Tuning a nanobody against a Sel1 repeat protein

The target is a Sel1 repeat protein from Piscirickettsiaceae, and the sequence here may be just one domain of it. Every structure and outcome below comes from computation, so read them as plausible predictions that no experiment has checked.

Target: MLALPLQTRASSLQAGVDAFADKDYAQAFKIFKHRSLQGDAIAQFGLAKMYRQGLGMPTDFSKALKWYQKAAQQNYAVAMSHLGEMYEQGLGVQANTETARNWYRMACSNRCSDGCRHLKRLDQTIGH

Starting nanobody (VHH): QVQLQESGGGLVQAGGSLRLSCAASGRTFIIGIMGWFRQAPGKEREFVAAIQLLEGDTKYVDSVKGRFTISRDNSKNTVYLEMNSLKPEDTAVYYCGADQSDESPLDDPENYDYWGQGTQVTVSS

Co-folded model of the target and the binder:
Amino acid sequence: MLALPLQTRASSLQAGVDAFADKDYAQAFKIFKHRSLQGDAIAQFGLAKMYRQGLGMPTDFSKALKWYQKAAQQNYAVAMSHLGEMYEQGLGVQANTETARNWYRMACSNRCSDGCRHLKRLDQTIGH
Amino acid sequence: QVQLQESGGGLVQAGGSLRLSCAASGRTFIIGIMGWFRQAPGKEREFVAAIQLLEGDTKYVDSVKGRFTISRDNSKNTVYLEMNSLKPEDTAVYYCGADQSDESPLDDPENYDYWGQGTQVTVSS
């Protein structure tokens, strides 16, 4: 049976990352949204980052939380660290330092240096 | 398991050029950082250049600015270091580092969880 290479560069995850790096956020959003709906954890992270930072659209913390959570459920450690930041700062969710610490710990345990750095910072934070 | 493989080192005359490659296997680092560090005999490992893989932001140590260029090809899971106008003081073992991070400082080797075995660059007078 004939097998054809069906990968298109316009819809690939790499094309989304390249568009993002070129600051073509309209194209990055299109690709990341399409692949996020297919369960691609890296695209879900990219989409969440765009919503959190308002890249090519207004900031939307609720959508950022949703897509970071989906990526984190697939053990994407960078998304866990970003969830920690959102809970620490109360972005789209009630601020909760212990929830933030748990997300940072999980990211660190999954070999993401962001999580380890945030966890260390939290452990050294001076309270008032 | 992630493995990093450097290539492209060698012997070159001062003023010459080399291109180093670092290919990652076992995982695609589409979100993360990759960078180059170097270690001359008897010295500590020194930051050279790094790139943030998603956003494309780069950082260089001052002594290589204008001479070295880091770039990436995410489709090949590879970063490159184009080294021009090489000087004898650039002689070192060059190591590739990588980490799955979005916000960590690029120039701190403690932020890199994965390391290659190194490739020798020797610049003769």
């Amino acid at each position: 049976m004939l097998a054809l290479p069906l990968q298109t560069r316009a819809s690939s995850l790499q094309a989304g990352v390249d568009a993002f790096a070129d600051k073509d956020y309209a194209q990055a959003f299109k690709i990341f949204k399409h692949r996020s709906l297919q369960g691609d954890a890296i695209a879900q992270f990219g989409l969440a980052k765009m919503y959190r930072q308002g890249l090519g659209m207004p900031t939307d913390f609720s959508k950022a939380l949703k897509w970071y959570q989906k990526a984190a459920q697939q053990n994407y450690a960078v998304a866990m660290s970003h969830l920690g930041e959102m809970y620490e700062q109360g972005l789209g969710v009630q601020a909760n330092t212990e929830t933030a610490r748990n997300w940072y710990r999980m990211a660190c345990s999954n070999r993401c240096s962001d999580g380890c750095r945030h966890l260390k910072r939290l452990d050294q934070t001076i309270g008032h | 398991q992630v493995q990093l493989q450097e290539s492209g080192g060698g012997l070159v005359q001062a003023g010459g050029s080399l291109r180093l490659s670092c290919a990652a296997s076992g995982r695609t680092f589409i979100i993360g950082i990759m960078g180059w560090f170097r270690q001359a005999p008897g010295k500590e490992r020194e930051f050279v250049a790094a790139i943030q893989l998603l956003e494309g932001d780069t950082k260089y140590v001052d002594s290589v600015k204008g001479r070295f260029t880091i770039s990436r090809d995410n489709s090949k899971n590879t970063v490159y270091l184009e080294m021009n106008s090489l000087k004898p003081e650039d002689t070192a073992v060059y190591y590739c580092g990588a980490d799955q991070s979005d916000e960590s400082p690029l120039d701190d080797p403690e932020n890199y969880d994965y390391w290659g075995q190194g490739t020798q660059v020797t610049v003769s007078s």

Residues are numbered sequentially along each chain, without an antibody numbering scheme. Target residues are always labelled as such, and all others belong to the binder.

The starting design uses all three CDR loops. In CDR1 and CDR2, Ile30, Ile31 and Leu54 cover a hydrophobic patch made of the target's helical residues Leu13, Val17, Phe20, Ile42 and Phe45. CDR3 lies across a more polar surface, hydrogen bonding to target His82, Ser113, Asp114 and His118 and forming salt bridges with target Lys49 and Arg111. Each candidate is made from, and compared with, the best design so far, which I call the template.

1. The first candidate is Ile30Leu + Gln100His + Ser101Asp. Ile30 rests on target Leu13, Val17 and Ile42. In CDR3, Gln100 skims the target's 76–78 and 110–113 stretches, and Ser101 grazes target Val78, Ser113 and Asp114. The combination is predicted to be severely damaging. It has no reliable bound structure, so the new contacts are unknown, and this result alone cannot say which substitution is responsible.

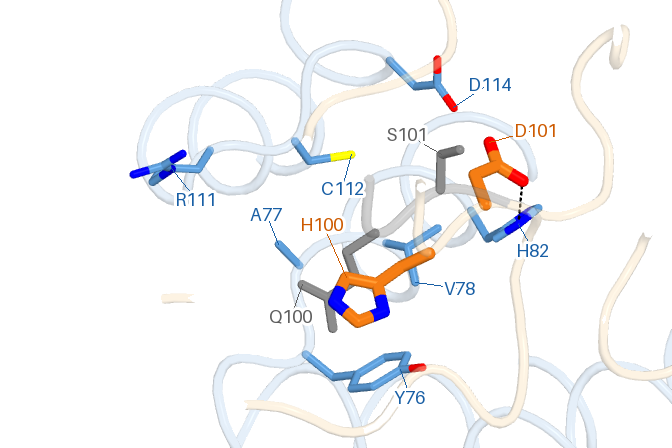
Ser101Asp and Gln100His near target Tyr76, Val78, Arg111 and Asp114, with old side chains in gray, new ones in orange and target residues in blue. The close-ups each come from a single predicted structure, whose polar contacts are dashed; a bond that most other predictions lack is treated as absent in the text.

2. Asp113Ala shortens a CDR3 residue that lies against target Arg111 and forms a salt bridge with it. The substitution is predicted to be tolerated, with essentially no change, and the template stays as it is. Ala113 still touches the arginine and hydrogen bonds to it through the backbone. The salt bridge therefore looks dispensable, perhaps because the backbone bond makes up for it.

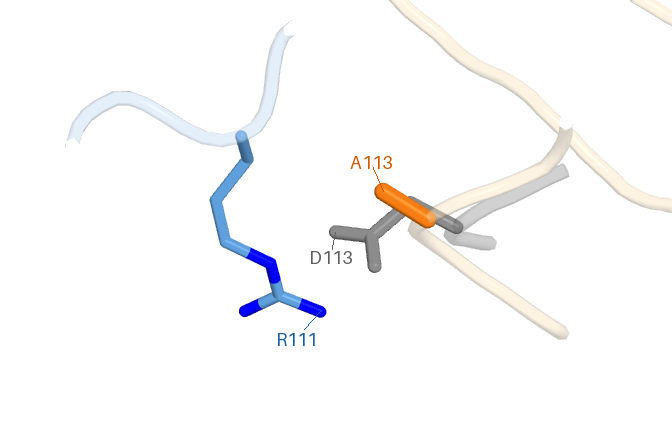
Asp113Ala beside target Arg111.

3. Next is Ile30Leu + Ser101Asp + Asp113Ala. Ile30 sits on the hydrophobic patch, Ser101 lies near target Asp114, and Asp113 pairs with target Arg111. This candidate comes out far behind in the prediction and cannot be placed on the target with any certainty. Since Asp113Ala is tolerated alone, suspicion falls on the two substitutions shared with candidate 1.

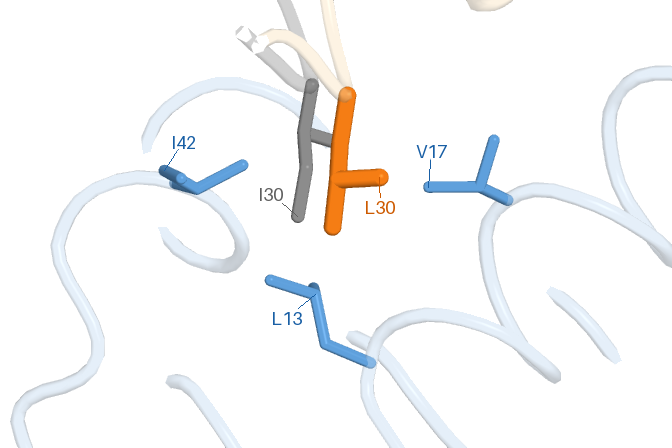
Ile30Leu with target Leu13, Val17 and Ile42.

4. Ile31Tyr + Asp102Glu + Glu103Gln alters CDR1 and CDR3. Ile31 contacts target Ile42 and Phe45. Asp102 forms a salt bridge with target Lys49 and a hydrogen bond with target His82, while Glu103 bonds to target His118 and lies close to the like charges of target Glu85 and Asp114. The result is a much poorer predicted binder with no dependable pose. Tyrosine may be too bulky, or the CDR3 substitutions may upset the polar network, but the effects cannot be separated.

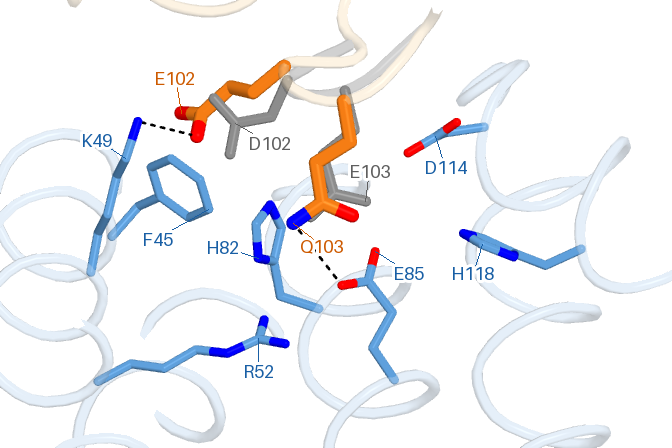
Glu103Gln and Asp102Glu among target Lys49, His82, Glu85, Asp114 and His118.

5. Ser101Asp now appears alone, replacing the small, neutral side chain that lightly touches target Val78, Ser113 and Asp114. The candidate is predicted to bind far worse, and no convincing complex emerges. The likely reason is repulsion, since the new carboxylate would sit near target Asp114 in a loop already carrying Asp99, Asp102 and Glu103. This substitution could account for candidates 1 and 3, which leaves Ile30Leu and Gln100His unjudged.

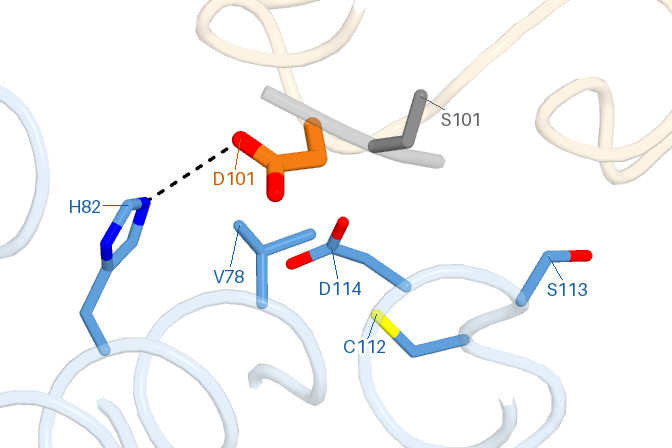
Ser101Asp near target Val78, Ser113 and Asp114.

6. Ile31Leu + Glu55Asp + Asp113Ala puts one substitution in each CDR. Ile31 lies on target Ile42 and Phe45, Glu55 touches target Phe20 and pairs with target Lys49, and Asp113 pairs with target Arg111. This candidate comes out ahead in the prediction and becomes the template. Leu31 contacts target Val17 and Ile42, Asp55 keeps target Phe20 but loses the salt bridge, and Ala113 again makes its backbone bond. Phe29 settles onto target Leu13 and Ile42 as Ile30 disengages. A better fit of CDR1 is a plausible explanation, though no single substitution can take the credit.

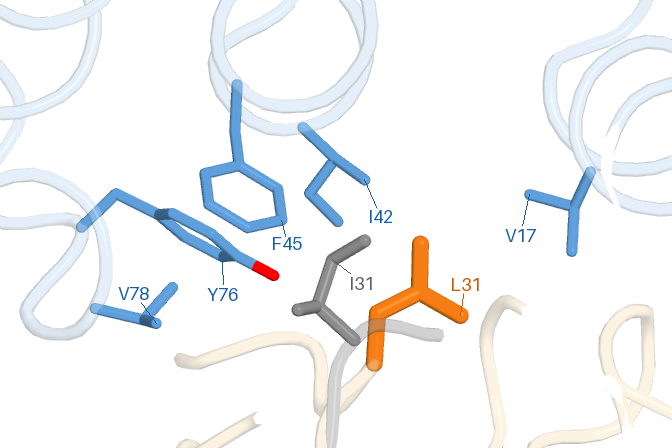
Ile31Leu with target Val17, Ile42 and Phe45.

7. In Gly32Pro + Asp55Ser + Ser101Asp, the CDR1 glycine starts with no consistent contact and Asp55 leans on target Phe20. Ser101 now hydrogen bonds to target Ser113 and sits against target Asp114. The set is predicted to be highly damaging and yields no trustworthy pose. Ser101Asp is again the probable cause, so little can be learned about its companions.

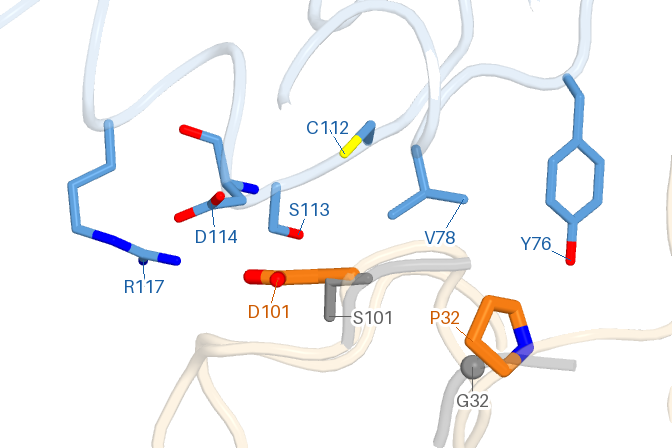
Ser101Asp and Gly32Pro near target Tyr76, Val78, Ser113 and Asp114.

8. Ile30Leu + Gln100His + Ser101Asp returns on the current template. Here Ile30 has no stable contact, Gln100 brushes target Ala77, Val78 and the 110–112 stretch, and Ser101 meets target Ser113 and Asp114. The candidate is predicted to bind much worse, and its placement is unresolved. Evidently the rearranged CDR1 does not rescue this combination, which still puts an acid next to target Asp114.

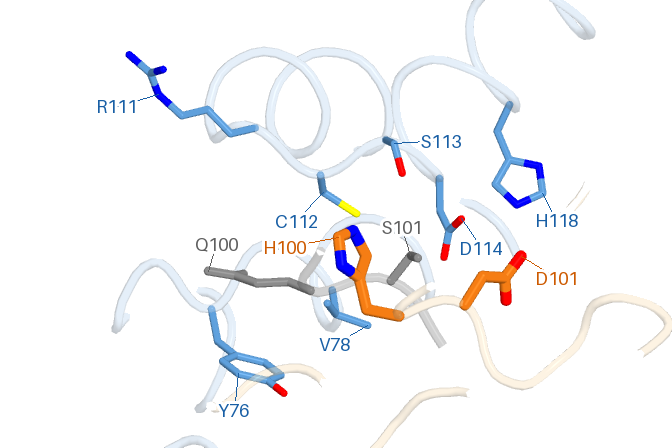
Ser101Asp and Gln100His with target Val78, Arg111, Cys112, Ser113 and Asp114.

9. Gly56Asp + Asp99Glu + Asp102Glu adds one acid and lengthens two. Gly56 in CDR2 just reaches target Ala21, Asp99 hydrogen bonds to both the backbone and side chain of target Ser113, and Asp102 engages target Lys49, Val78, His82 and Asp114. The candidate falls far behind in the prediction, with no well-defined complex. Hydrogen bonds are sensitive to geometry, so an extra methylene may misplace a carboxylate, although replacing the glycine could also matter.

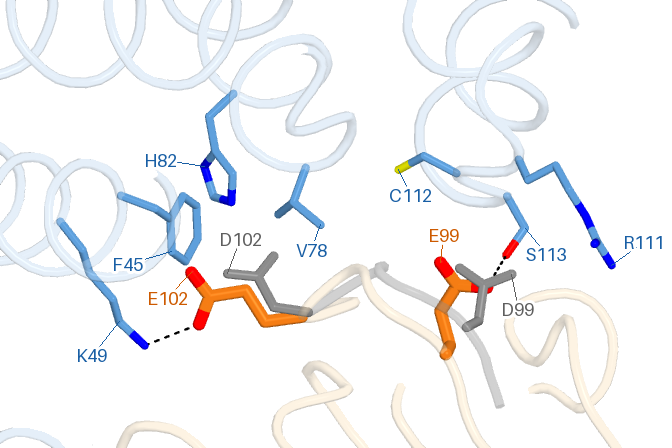
Asp102Glu and Asp99Glu near target Lys49, Val78, His82 and Ser113.

10. Ile30Leu + Gly32Pro + Asp55Ser replaces two CDR1 residues that lack steady contacts, along with the aspartate on target Phe20. The combination is predicted to be advantageous and becomes the template. Leu30 rests on target Ile42 and makes a backbone hydrogen bond to target Tyr76, Pro32 meets target Val78, and Ser55 only grazes the surface. Phe29 leaves target Leu13 and gains target Ala41, Gln74 and Tyr76, while Leu31 loses its packing. Proline restricts the backbone and may help hold CDR1 in this new position. All three substitutions appear earlier alongside Ser101Asp, which probably masks their effect there.

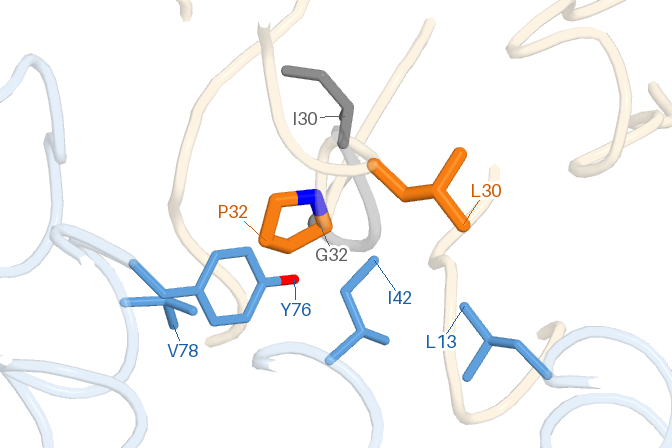
Ile30Leu and Gly32Pro with target Leu13, Ile42, Tyr76 and Val78.

11. Phe29Tyr + Asp99Arg + Asp102Glu comes next. Phe29 nestles among target Ala41, Ile42, Gln74 and Tyr76, Asp99 holds target Ser113, and Asp102 links target Lys49 and His82. This is a poorer predicted binder. Neither Tyr29 nor Arg99 keeps a stable contact, whereas Glu102 retains the salt bridge and hydrogen bonds. The loss thus seems to lie at positions 29 and 99, where a hydroxyl may not suit the snug site and a long cation cannot accept hydrogen bonds as aspartate does.

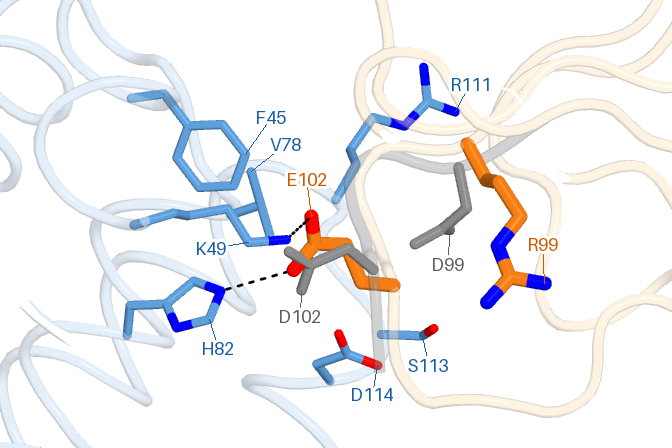
Asp102Glu and Asp99Arg near target Phe45, Lys49, His82, Ser113 and Asp114.

12. Asp102Gly + Glu103Asp + Tyr114Pro is confined to CDR3. Asp102 bonds to target Lys49 and His82, Glu103 to target Asp114 and His118, and Tyr114 lies against target Arg111. Predicted binding is far worse, and there is no credible pose to inspect. Glycine cannot form the salt bridge, and proline removes an aromatic surface while constraining the backbone, so several losses may add up.

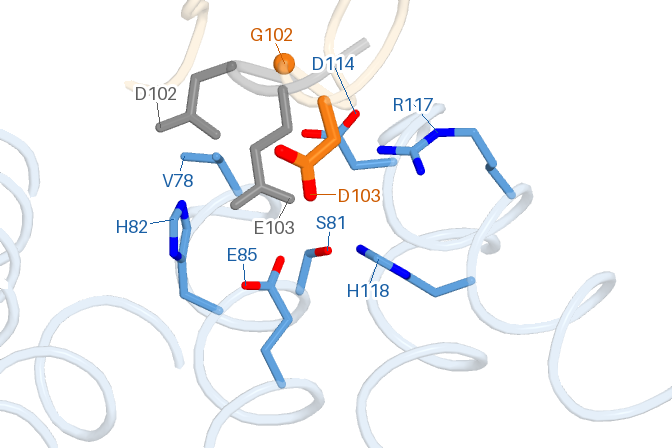
Glu103Asp and Asp102Gly laid onto the template's pose, near target His82, Glu85, Asp114 and His118.

13. Gln100His is tested alone, at a position that now lies against target Ala77 and Cys112. The candidate is a better predicted binder and takes over as the template. His100 keeps both contacts, adds packing against target Arg111, and forms a backbone-to-backbone hydrogen bond with that residue. The flat ring probably fits this spot in a way that aligns the two main chains.

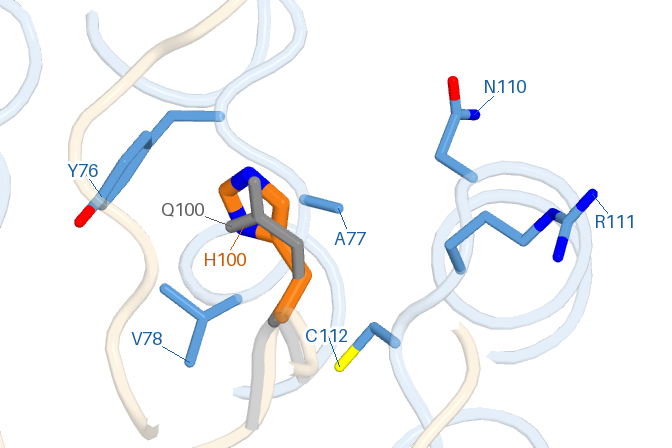
Gln100His among target Ala77, Arg111 and Cys112.

14. Arg27Thr + Ser104Glu + Asn111Leu involves CDR1 and CDR3. Arg27 has no lasting contact, Ser104 hydrogen bonds to target Asp114 and Arg117, and the Asn111 backbone bonds to target Ser113. The candidate comes out behind in the prediction. Thr27 stays clear of the target, and Leu111 keeps the backbone bond while gaining contact with target Arg117, but Glu104 loses the serine's hydrogen bonds. That loss, together with another acid near target Asp114, is the likeliest cause.

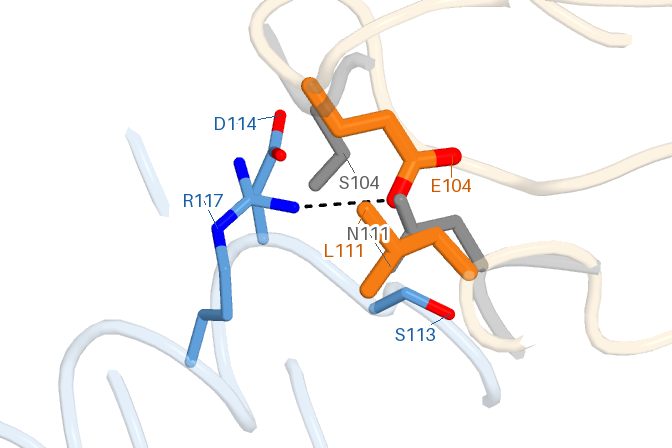
Ser104Glu and Asn111Leu with target Ser113, Asp114 and Arg117.

15. Leu53Met changes a CDR2 residue in glancing contact with target Val17, Ile42 and Tyr76. It is predicted to be damaging. Met53 brushes only target Val17, and framework residue Asn74 loses its packing against target Gln14. Branched leucine may support the neighbouring loops better than flexible methionine, but such light contacts do not fully explain the result.

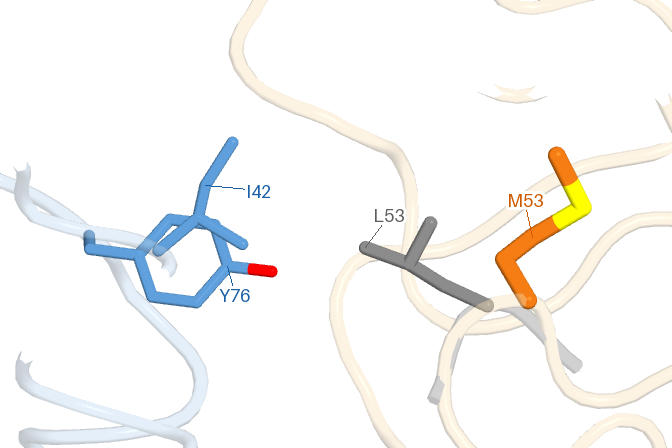
Leu53Met near target Ile42 and Tyr76.

16. In Leu30Ile + Asp99Ser + Glu103Asp, Leu30 starts on target Ile42 and Tyr76, Asp99 holds target Ser113, and the Glu103 backbone bonds to target Asp114. This candidate is predicted to bind far worse. Ile30 and Asp103 preserve their predecessors' contacts, but Ser99 lets go of the target. The backbone bonds from His100 to target Arg111 and from Asn111 to target Ser113 also disappear, which suggests that Asp99 helps position much of CDR3.

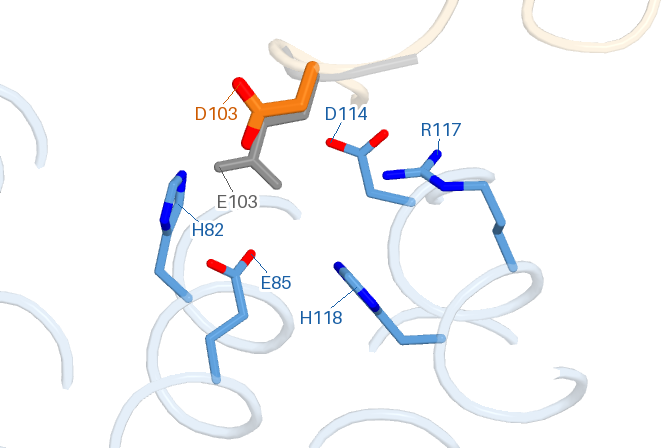
Glu103Asp among target His82, Glu85, Asp114, Arg117 and His118.

The best design overall is candidate 13, which differs from the start by Ile30Leu + Ile31Leu + Gly32Pro + Glu55Ser + Gln100His + Asp113Ala. It is a far better predicted binder than the starting nanobody, and its interface is modelled with confidence.

Final nanobody: QVQLQESGGGLVQAGGSLRLSCAASGRTFLLPIMGWFRQAPGKEREFVAAIQLLSGDTKYVDSVKGRFTISRDNSKNTVYLEMNSLKPEDTAVYYCGADHSDESPLDDPENYAYWGQGTQVTVSS

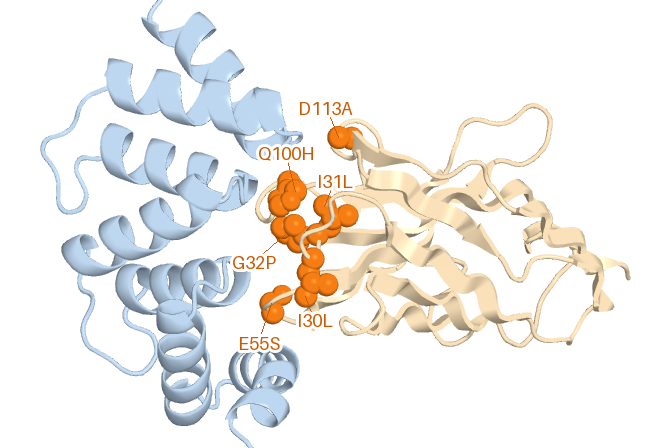
The whole final complex, with the target in pale blue, the binder in pale orange and side chains that differ from the start as orange spheres.

The predictions favor a CDR3 that follows the target's 111–117 stretch closely. That means aspartate at 99 to hold target Ser113, histidine at 100 against target Ala77, Arg111 and Cys112, and small, neutral serines at 101 and 104 beside target Asp114. An acid at 102 reaches target Lys49 and His82. Aspartate is the safer choice there, since glutamate can make the same bonds but appears only in candidates that fall behind. Ala113 and Tyr114 cover target Arg111 without needing a salt bridge.

Elsewhere, the predictions favor nonpolar side chains: Phe29, Leu30 and Pro32 across target Ala41, Ile42, Tyr76 and Val78, Leu54 on target Phe20 and Phe45, and leucine over methionine at 53. Position 55 can do without its charge. The clearest thing to avoid is aspartate at 101, probably because of its proximity to target Asp114. Replacing Phe29, Asp99 or Ser104, or removing the acid at 102, also looks costly, although that evidence comes only from combined substitutions.